The starting design is a 67-residue minibinder with three helices, modelled against a DUF86 domain-containing protein from a Deltaproteobacteria bacterium. The target sequence may be just one domain of that protein.

Starting design: SDEDEEELERFLDEHEPEVDRFILDIIRNDDELFDELVDALQTAPSAEELLAALKRLMERYAARRAQ

Target: MKPTAQNLLEATLQDLHSLEGGLRRSYELCLPVVNKSSLQPEDDDTIETLTSRYARTIDRLVRKMFRTLDAFELETSGSLLDVVLRAEKRGLISSSEQVRLMTELRNEIVHDYTHSNLEDLFSDVMEYTPAVFEILEKTQGHAQKLLDKIPPMSA

Modelled complex:
């Protein structure tokens, strides 16, 4: 039972590490953009990359990683709310409300992204992304502790 | 049983490249197969049935790629 769940957890963790790196790079590239009085065309590209990476990271975290943890720990996932509440119980997030707001922003990015709302989306993503890094750190730490408890397979 | 779990582990070891590719690809690109793998992990009554489910999912993955 555990070996297949272990493979899934390892792969999901590896993918999440990669997404975190990309998100952090885009976040850092956007720090000097936050207060610019005059945006250049490449600033729009940088902002769009950040918002895209934010949305992908939120989706992968909530839809894939949290559900993988549920499966590994033999929990029934249930609704999205149940998944988020279990992540809260694990100490991975500060509140289910915080993740709900993060997910709503992700939905706006994916479904309602327009040039006219770019500044509002950018502001929100810059505001939320530090908390996403905290959740990623806690989640990766929790996943690694679970993996460290598994004895190495003997051949 | 312990024998069923050993057979599952042997399959995962013997087919490691294919299983690794399958798992990573469904995480990234196939929400339906990801959902079904998670469901199998949560509901399969035995390692034997989990292995059977994994094989079926990998076959469906391969068939989708062949198209």
């Amino acid at each position: 039972m555990k070996p297949t769940a272990q493979n899934l957890l390892e792969a999901t963790l590896q993918d999440l590490h990669s997404l975190e790196g990309g998100l952090r790079r885009s976040y850092e590239l956007c720090l000097p953009v936050v207060n610019k009085s005059s945006l250049q065309p490449e600033d729009d590209d940088t902002i769009e990359t950040l918002t895209s990476r934010y949305a992908r990271t939120i989706d992968r975290l909530v839809r894939k990683m949290f559900r993988t943890l549920d499966a590994f720990e033999l929990e029934t996932s249930g609704s999205l709310l149940d998944v988020v509440l279990r992540a809260e119980k694990r100490g991975l997030i500060s509140s289910s409300e915080q993740v709900r707001l993060m997910t709503e922003l992700r939905n706006e990015i994916v479904h309602d992204y327009t040039h006219s709302n770019l500044e509002d989306l950018f502001s929100d993503v810059m505001e939320y992304t530090p908390a996403v890094f905290e959740i990623l750190e806690k989640t990766q730490g929790h996943a690694q502790k679970l993996l460290d408890k598994i004895p190495p397979m003997s051949a | 049983s312990d024998e069923d779990e050993e057979e599952l582990e042997r399959f995962l070891d013997e087919h490691e490249p294919e299983v690794d590719r399958f798992i990573l690809d469904i995480i990234r690109n196939d929400d339906e197969l990801f959902d079904e793998l998670v469901d199998a992990l949560q509901t399969a009554p035995s390692a034997e049935e989990l292995l059977a489910a994994l094989k079926r999912l990998m076959e469906r993955y391969a068939a989708r790629r062949a198209q």

The binder's first two helices lie across two helical stretches of the target. On the first stretch, binder Glu9 and Leu12 rest on Pro3, Ile23 on Asn7 and Leu8, and Ile27 on Leu8, Ala11, Thr12 and Asp15, while binder Arg28 pairs with Asp15. Binder Phe34 and Leu41 span both stretches, the former against Leu8 and Lys64, the latter against Thr4, Ala5 and Ala71. Binder Asp31 and Asp35 face the basic cluster of target Arg63, Lys64 and Arg67.

All structures and binding effects here are computed, not measured, and may be mistaken. Edits always refer to binder residues, and each variant is made from and compared with the current lead, initially the starting design.

Phe34Asp makes the modelled interaction much weaker. The ring on helix 2 lay against target Leu8 and Lys64, and with aspartate there the binder has no reliable pose. A negative charge might seem suited to a neighbouring lysine, but the position probably needs nonpolar bulk to cover the leucine and the lysine's hydrocarbon stem.

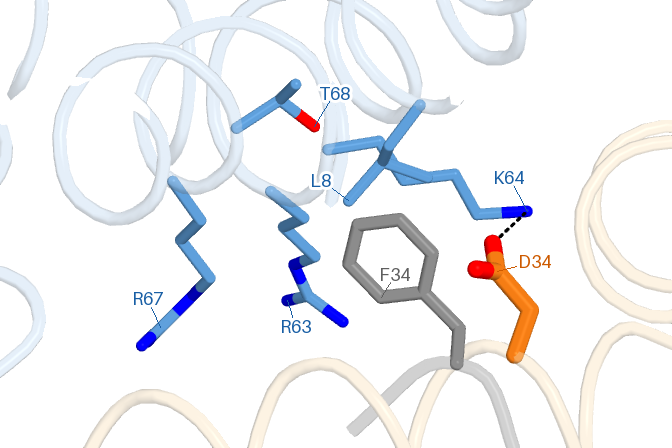
Phe34Asp beside target Leu8, Arg63, Lys64, Arg67 and Thr68, with the old side chain gray, the new one orange and target residues blue. The close-ups each come from a single predicted structure, whose polar contacts are dashed; only those that persist from model to model count as bonds in the text.

With Ile27Asp, the modelled interaction weakens sharply. This helix 1 isoleucine covered target Leu8, Ala11, Thr12 and Asp15, and its backbone hydrogen-bonded to Lys64. No dependable pose remains, plausibly because the edit removes that nonpolar cover and puts an acid next to target Asp15.

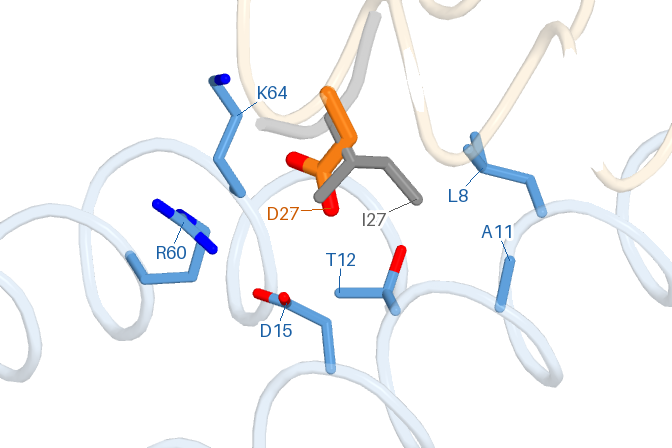
Ile27Asp, laid onto the earlier design's pose, with target Leu8, Ala11, Thr12, Asp15 and Lys64.

Leu8Gln/Val38Glu gives a weaker modelled interaction. Both original residues only grazed the target. Gln8 on helix 1 now meets target Pro3 and hydrogen-bonds to Thr4, while Glu38 on helix 2 lies against target Leu8 and Arg67 and hydrogen-bonds to Thr68. The new bonds may not repay the cost of taking polar groups out of water, though neither edit can be singled out.

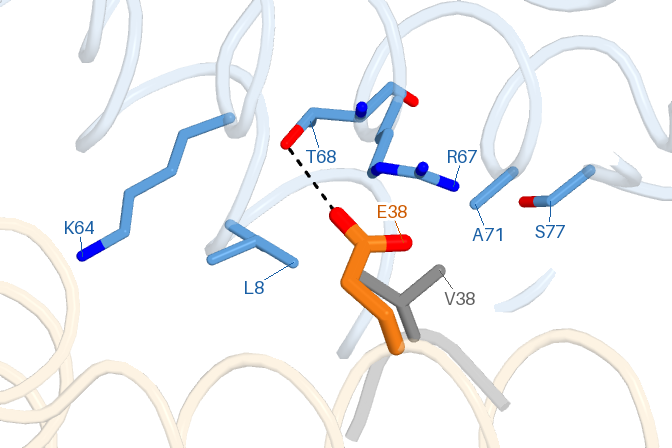
Val38Glu among target Leu8, Lys64, Arg67, Thr68 and Ala71.

The modelled interaction is far weaker for Val19Asp/Arg28Lys, both on helix 1. Val19 brushed target Asn7, whereas Asp19 makes no lasting contact. Lys28 still touches target Asp15 but lacks the arginine's salt bridge. That loss could matter, as could placing a charge where valine may have supported the binder's fold.

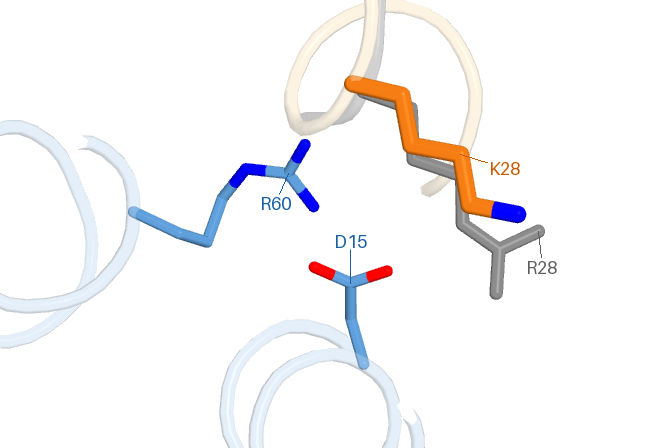
Arg28Lys with target Asp15 and Arg60.

Ala47His leaves the modelled interaction about the same. Neither residue at this helix 3 position keeps contact with the target, which fits a site outside the interface. Binder Asp35 loses its salt bridge to target Arg63 without evident cost, and the edit is not carried forward.

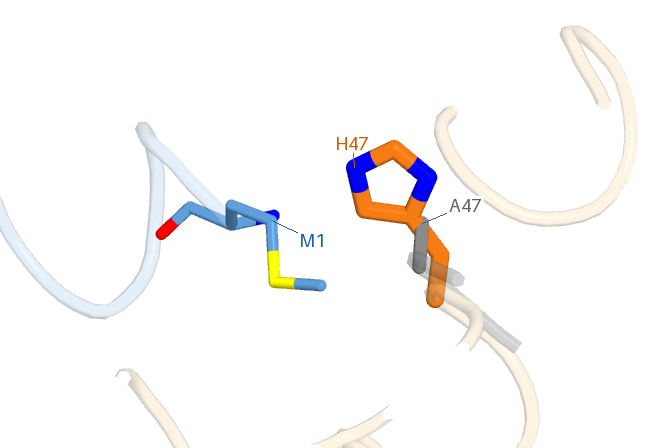
Ala47His with target Met1.

Ile23Lys/Leu37Ala weakens the modelled interaction greatly. Ile23 sat on target Asn7 and Leu8, and the lysine keeps Asn7 but trades Leu8 for Ala11. On helix 2, alanine gives up the light touch that Leu37 had on target Thr4 and Leu8. Both edits withdraw nonpolar surface from around target Leu8, a likely reason for the decline.

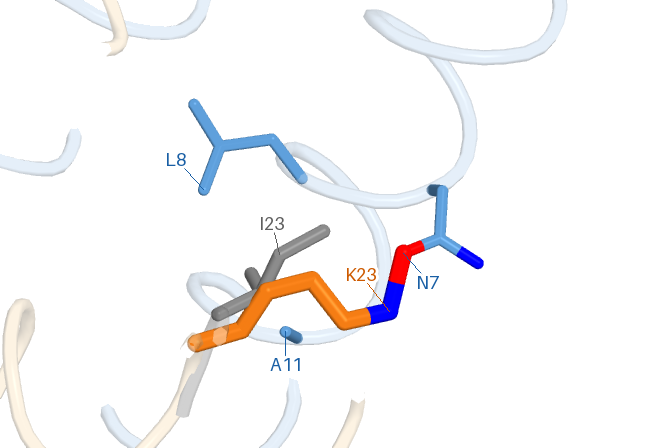
Ile23Lys near target Asn7, Leu8 and Ala11.

For Leu37Tyr, the modelled interaction is essentially unchanged. The ring settles against target Leu8, which the leucine only skimmed. There appears to be room for a larger side chain but no benefit from it, and the starting design remains the current lead.

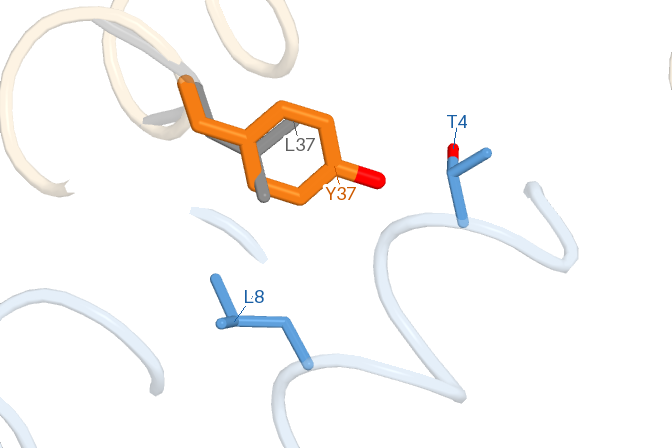
Leu37Tyr with target Thr4 and Leu8.

Glu9Ile/Leu24Arg makes the modelled interaction stronger. Ile9 keeps the glutamate's contact with target Pro3, offering a nonpolar partner to the proline ring. Further along helix 1, Leu24 hardly reached target Ala11 and Asp15, while Arg24 lies on Ala11 and hydrogen-bonds to Gln14. Binder Arg28 also no longer sits close to the like charge of target Arg60. Either edit could be responsible, and both go into the current lead.

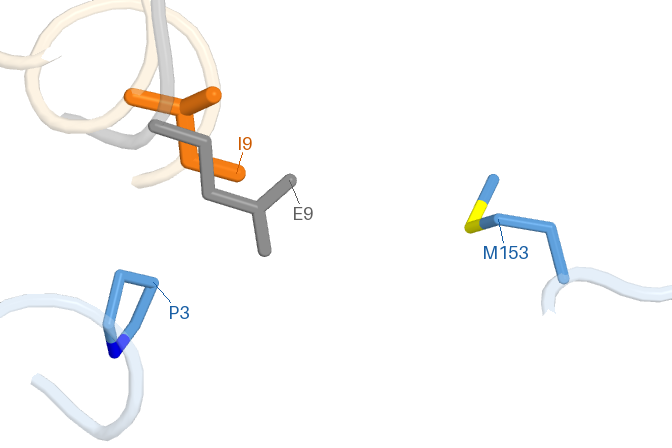
Glu9Ile with target Pro3 and Met153.

Leu12Ser/Arg24Leu results in a weaker modelled interaction. The small serine scarcely reaches target Pro3, on which Leu12 rested, and restoring leucine at position 24 removes the hydrogen bond to target Gln14 and most of the contact with Ala11. Since both sites lose something, the value of Arg24 alone remains open.

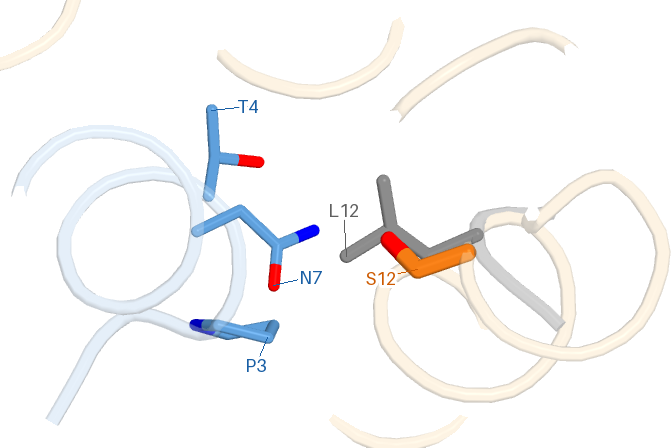
Leu12Ser near target Pro3, Thr4 and Asn7.

With Leu50Glu, the modelled interaction gets stronger. The leucine on helix 3 lay against target Met1. Glutamate instead meets target Lys2 and Thr4 and hydrogen-bonds to both the backbone and the side chain of Thr4. Binder Leu41 gains a backbone hydrogen bond to Lys2 and leaves target Ala71. Thr4 lies in the first turn of a target helix, where backbone NH groups lack partners, so a carboxylate plausibly acts as a cap. The edit joins the current lead.

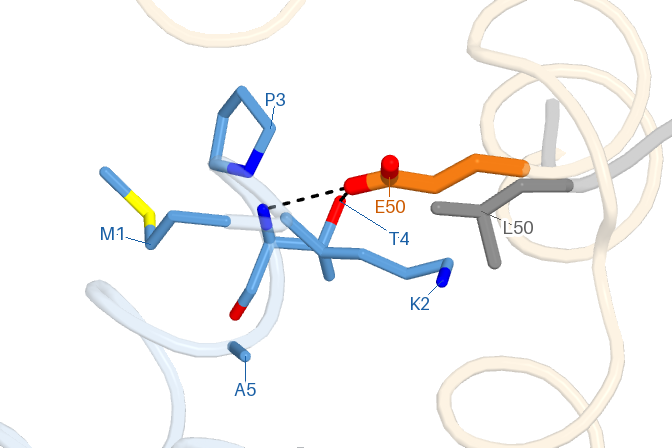
Leu50Glu beside target Met1, Lys2, Pro3, Thr4 and Ala5.

Ile23Tyr/Glu50Ala produces a much weaker modelled interaction. Tyr23 retains target Asn7 and Leu8 and adds Ala11, but Ala50 loses the hydrogen bonds to target Thr4 and only brushes Met1. Binder Leu54 also comes off Thr4. Losing the proposed cap probably contributes, and the larger ring may fit poorly as well.

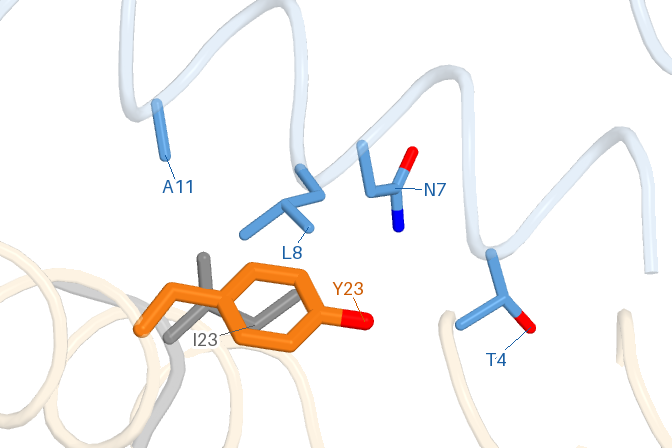
Ile23Tyr with target Thr4, Asn7, Leu8 and Ala11.

The modelled interaction weakens with Leu12Tyr/Val38Leu. Tyr12 extends from target Pro3 to Thr4 and Asn7 and hydrogen-bonds to Thr4, and Leu38 turns a marginal contact with target Arg67 into a firm one. Meanwhile binder Ile9 loses target Pro3, Leu41 stops packing on Lys2, and Gln42 loses its hydrogen bond to Ser77. The added bulk may displace neighbours that were already well seated.

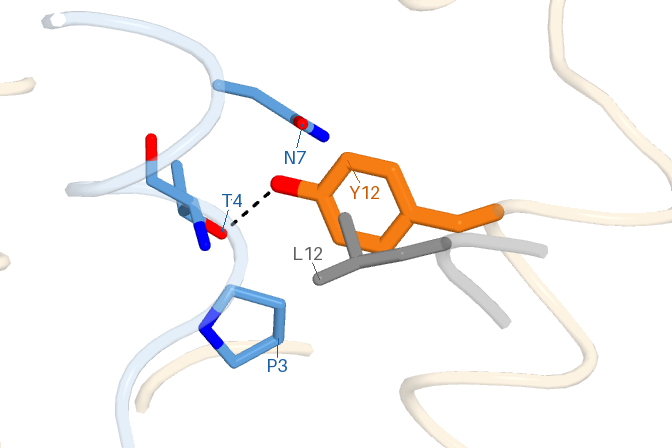
Leu12Tyr with target Pro3, Thr4 and Asn7.

Phe34Val/Leu41Phe leaves the modelled interaction far weaker. Phe34 covered target Leu8 and Lys64, and Leu41 fitted against Lys2, Thr4 and Ala5, but the variant has no trustworthy pose. Both helix 2 positions stay nonpolar, which suggests that size and shape matter at one or both.

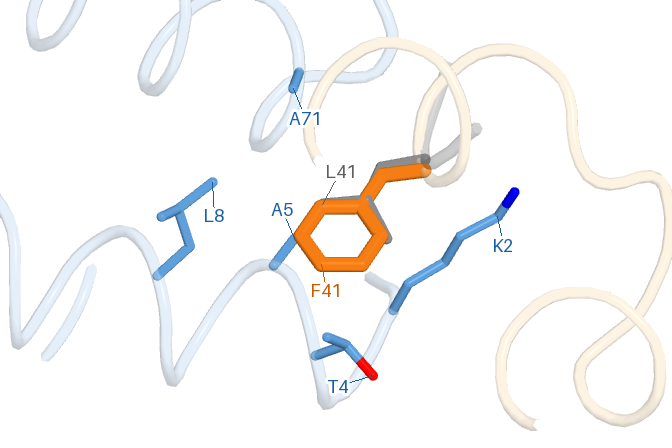
Leu41Phe among target Lys2, Thr4, Ala5, Leu8 and Ala71.

Glu50Thr weakens the modelled interaction. Threonine only grazes target Lys2 and Thr4 and makes neither of the glutamate's hydrogen bonds, while binder Leu41 and Leu54 lose packing on the same two residues. Polarity alone seems insufficient here, and the reach and charge of glutamate are probably what suit the helix end.

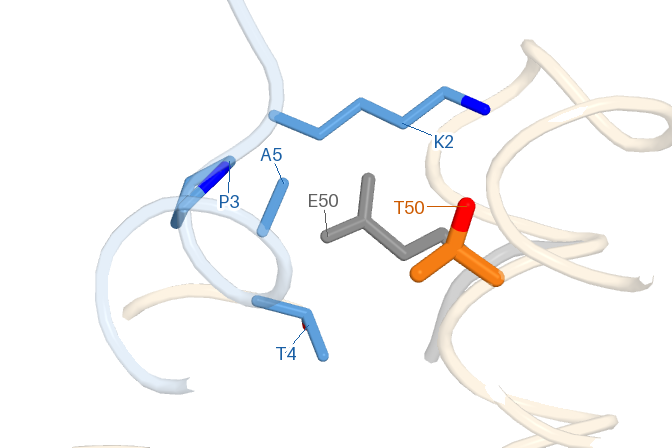
Glu50Thr beside target Lys2, Pro3, Thr4 and Ala5.

Leu37Ala on its own yields a weaker modelled interaction. In the current lead Leu37 rests on target Leu8, which alanine cannot reach, and a new salt bridge from binder Asp39 to target Arg67 does not compensate. Since tyrosine was tolerated, the position seems to need a sizeable side chain, whether to cover the target or to brace the binder.

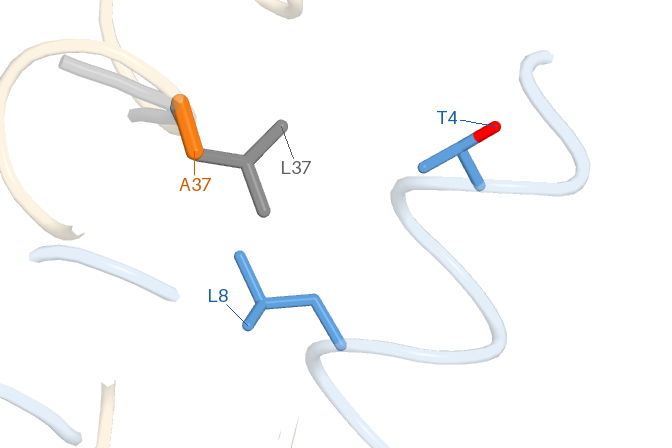
Leu37Ala with target Thr4 and Leu8.

Under Leu8Phe/Asp31Lys, the modelled interaction falls off steeply. Binder Leu8 had rested on target Pro3, and Asp31 on helix 2 had formed salt bridges with target Arg63 and Lys64. The variant cannot be placed with confidence. Reversing the charge removes those bridges and would be expected to repel the basic cluster.

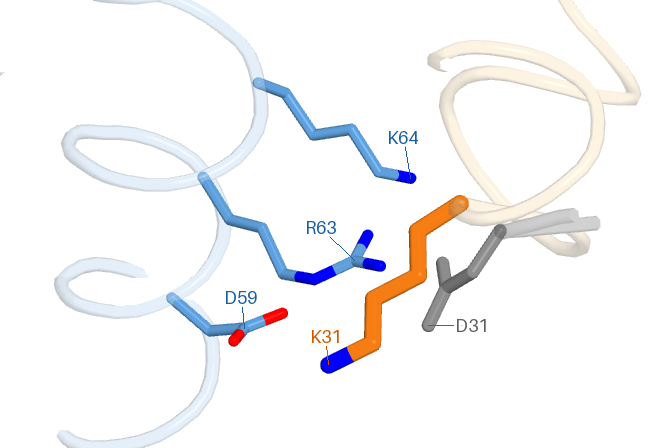
Asp31Lys, laid onto the earlier design's pose, with target Asp59, Arg63 and Lys64.

Leu8Phe alone makes the modelled interaction weaker. The ring still lies on target Pro3, but binder Ile9 loses that residue and Leu54 loses target Thr4, perhaps through crowding. The pose survives and the decline is smaller than for the pair, which points to Asp31Lys as the source of the extra damage.

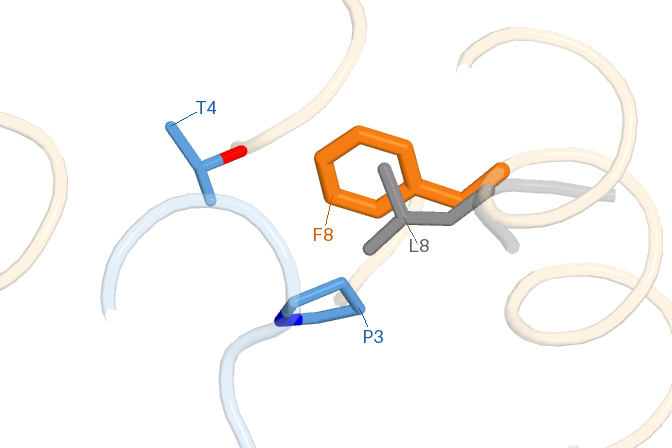
Leu8Phe with target Pro3 and Thr4.

Asp31Glu/Phe34Asn brings a large drop in the modelled interaction. Without a credible pose, neither the salt bridges to target Arg63 and Lys64 nor the cover over target Leu8 can be traced. Glutamate preserves the charge, so the loss of the ring is the likelier cause, in keeping with Phe34Asp. The longer acid could also contribute.

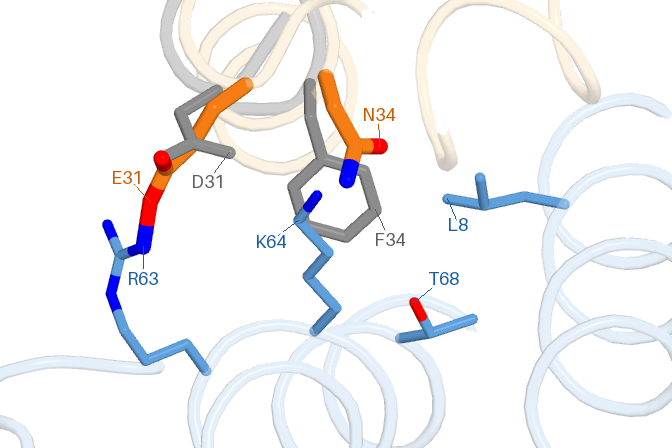
Asp31Glu/Phe34Asn with target Leu8, Arg63, Lys64 and Thr68.

With Leu41Trp, the modelled interaction becomes much weaker. Tryptophan keeps the leucine's contacts with target Lys2, Thr4 and Ala5 and adds Leu8 and Ala71. However, binder Ile9 leaves target Pro3, Leu37 leaves target Leu8, and Asp35 loses its salt bridge to Arg67. The large ring appears to gain its contacts by shifting the rest of the interface.

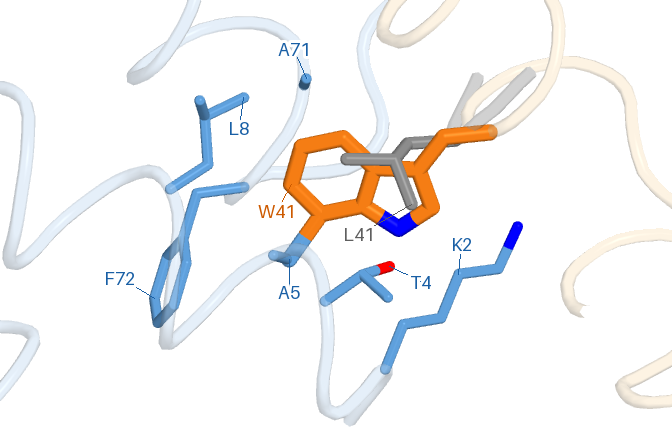
Leu41Trp among target Lys2, Thr4, Ala5, Leu8, Ala71 and Phe72.

The best design overall carries Glu9Ile/Leu24Arg/Leu50Glu, and its modelled interaction is much stronger than that of the starting design.

Final design: SDEDEEELIRFLDEHEPEVDRFIRDIIRNDDELFDELVDALQTAPSAEEELAALKRLMERYAARRAQ

Its interface is predicted with confidence. The original central contacts remain, binder Ile9 touches target Pro3 and Met153, and Glu50 and Leu54 bring helix 3 onto target Thr4. The backbones of binder Leu41 and Ala44 hydrogen-bond to target Lys2. Arg24 is not among the steady contacts in this model, so its role is uncertain.

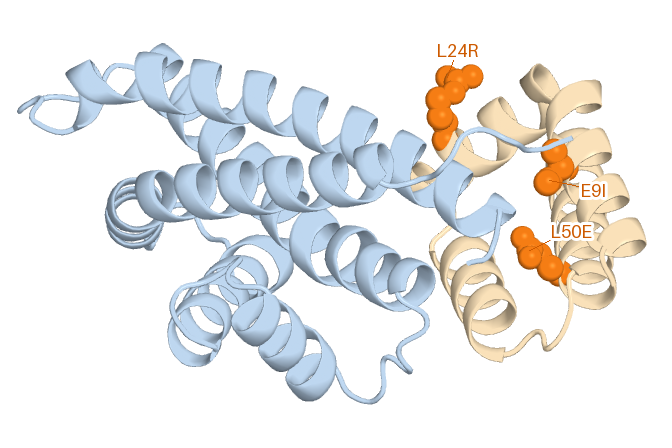
The whole final complex, with the target pale blue, the binder pale orange and the side chains that differ from the start as orange spheres.

For this target, the predictions favor nonpolar cover around its Leu8, supplied by binder Ile27 and Phe34 and supported by a large side chain at 37 and probably by Ile23. They favor an acid at binder position 31 facing target Arg63 and Lys64, and glutamate at 50 to hydrogen-bond with target Thr4 at the start of its helix. Leucine suits binder position 41. With less certainty, because the evidence comes mostly from paired edits, they favor aliphatic residues at 8, 9 and 12 around target Pro3, and arginine at 28 opposite target Asp15.

The predictions argue against acids at binder positions 27 and 34, a positive charge at 31, short side chains at 37 and 50, and aromatic rings at 8 and 41. Extra contacts are not enough in themselves, since several variants that add them at one site while disturbing others are predicted to bind more weakly.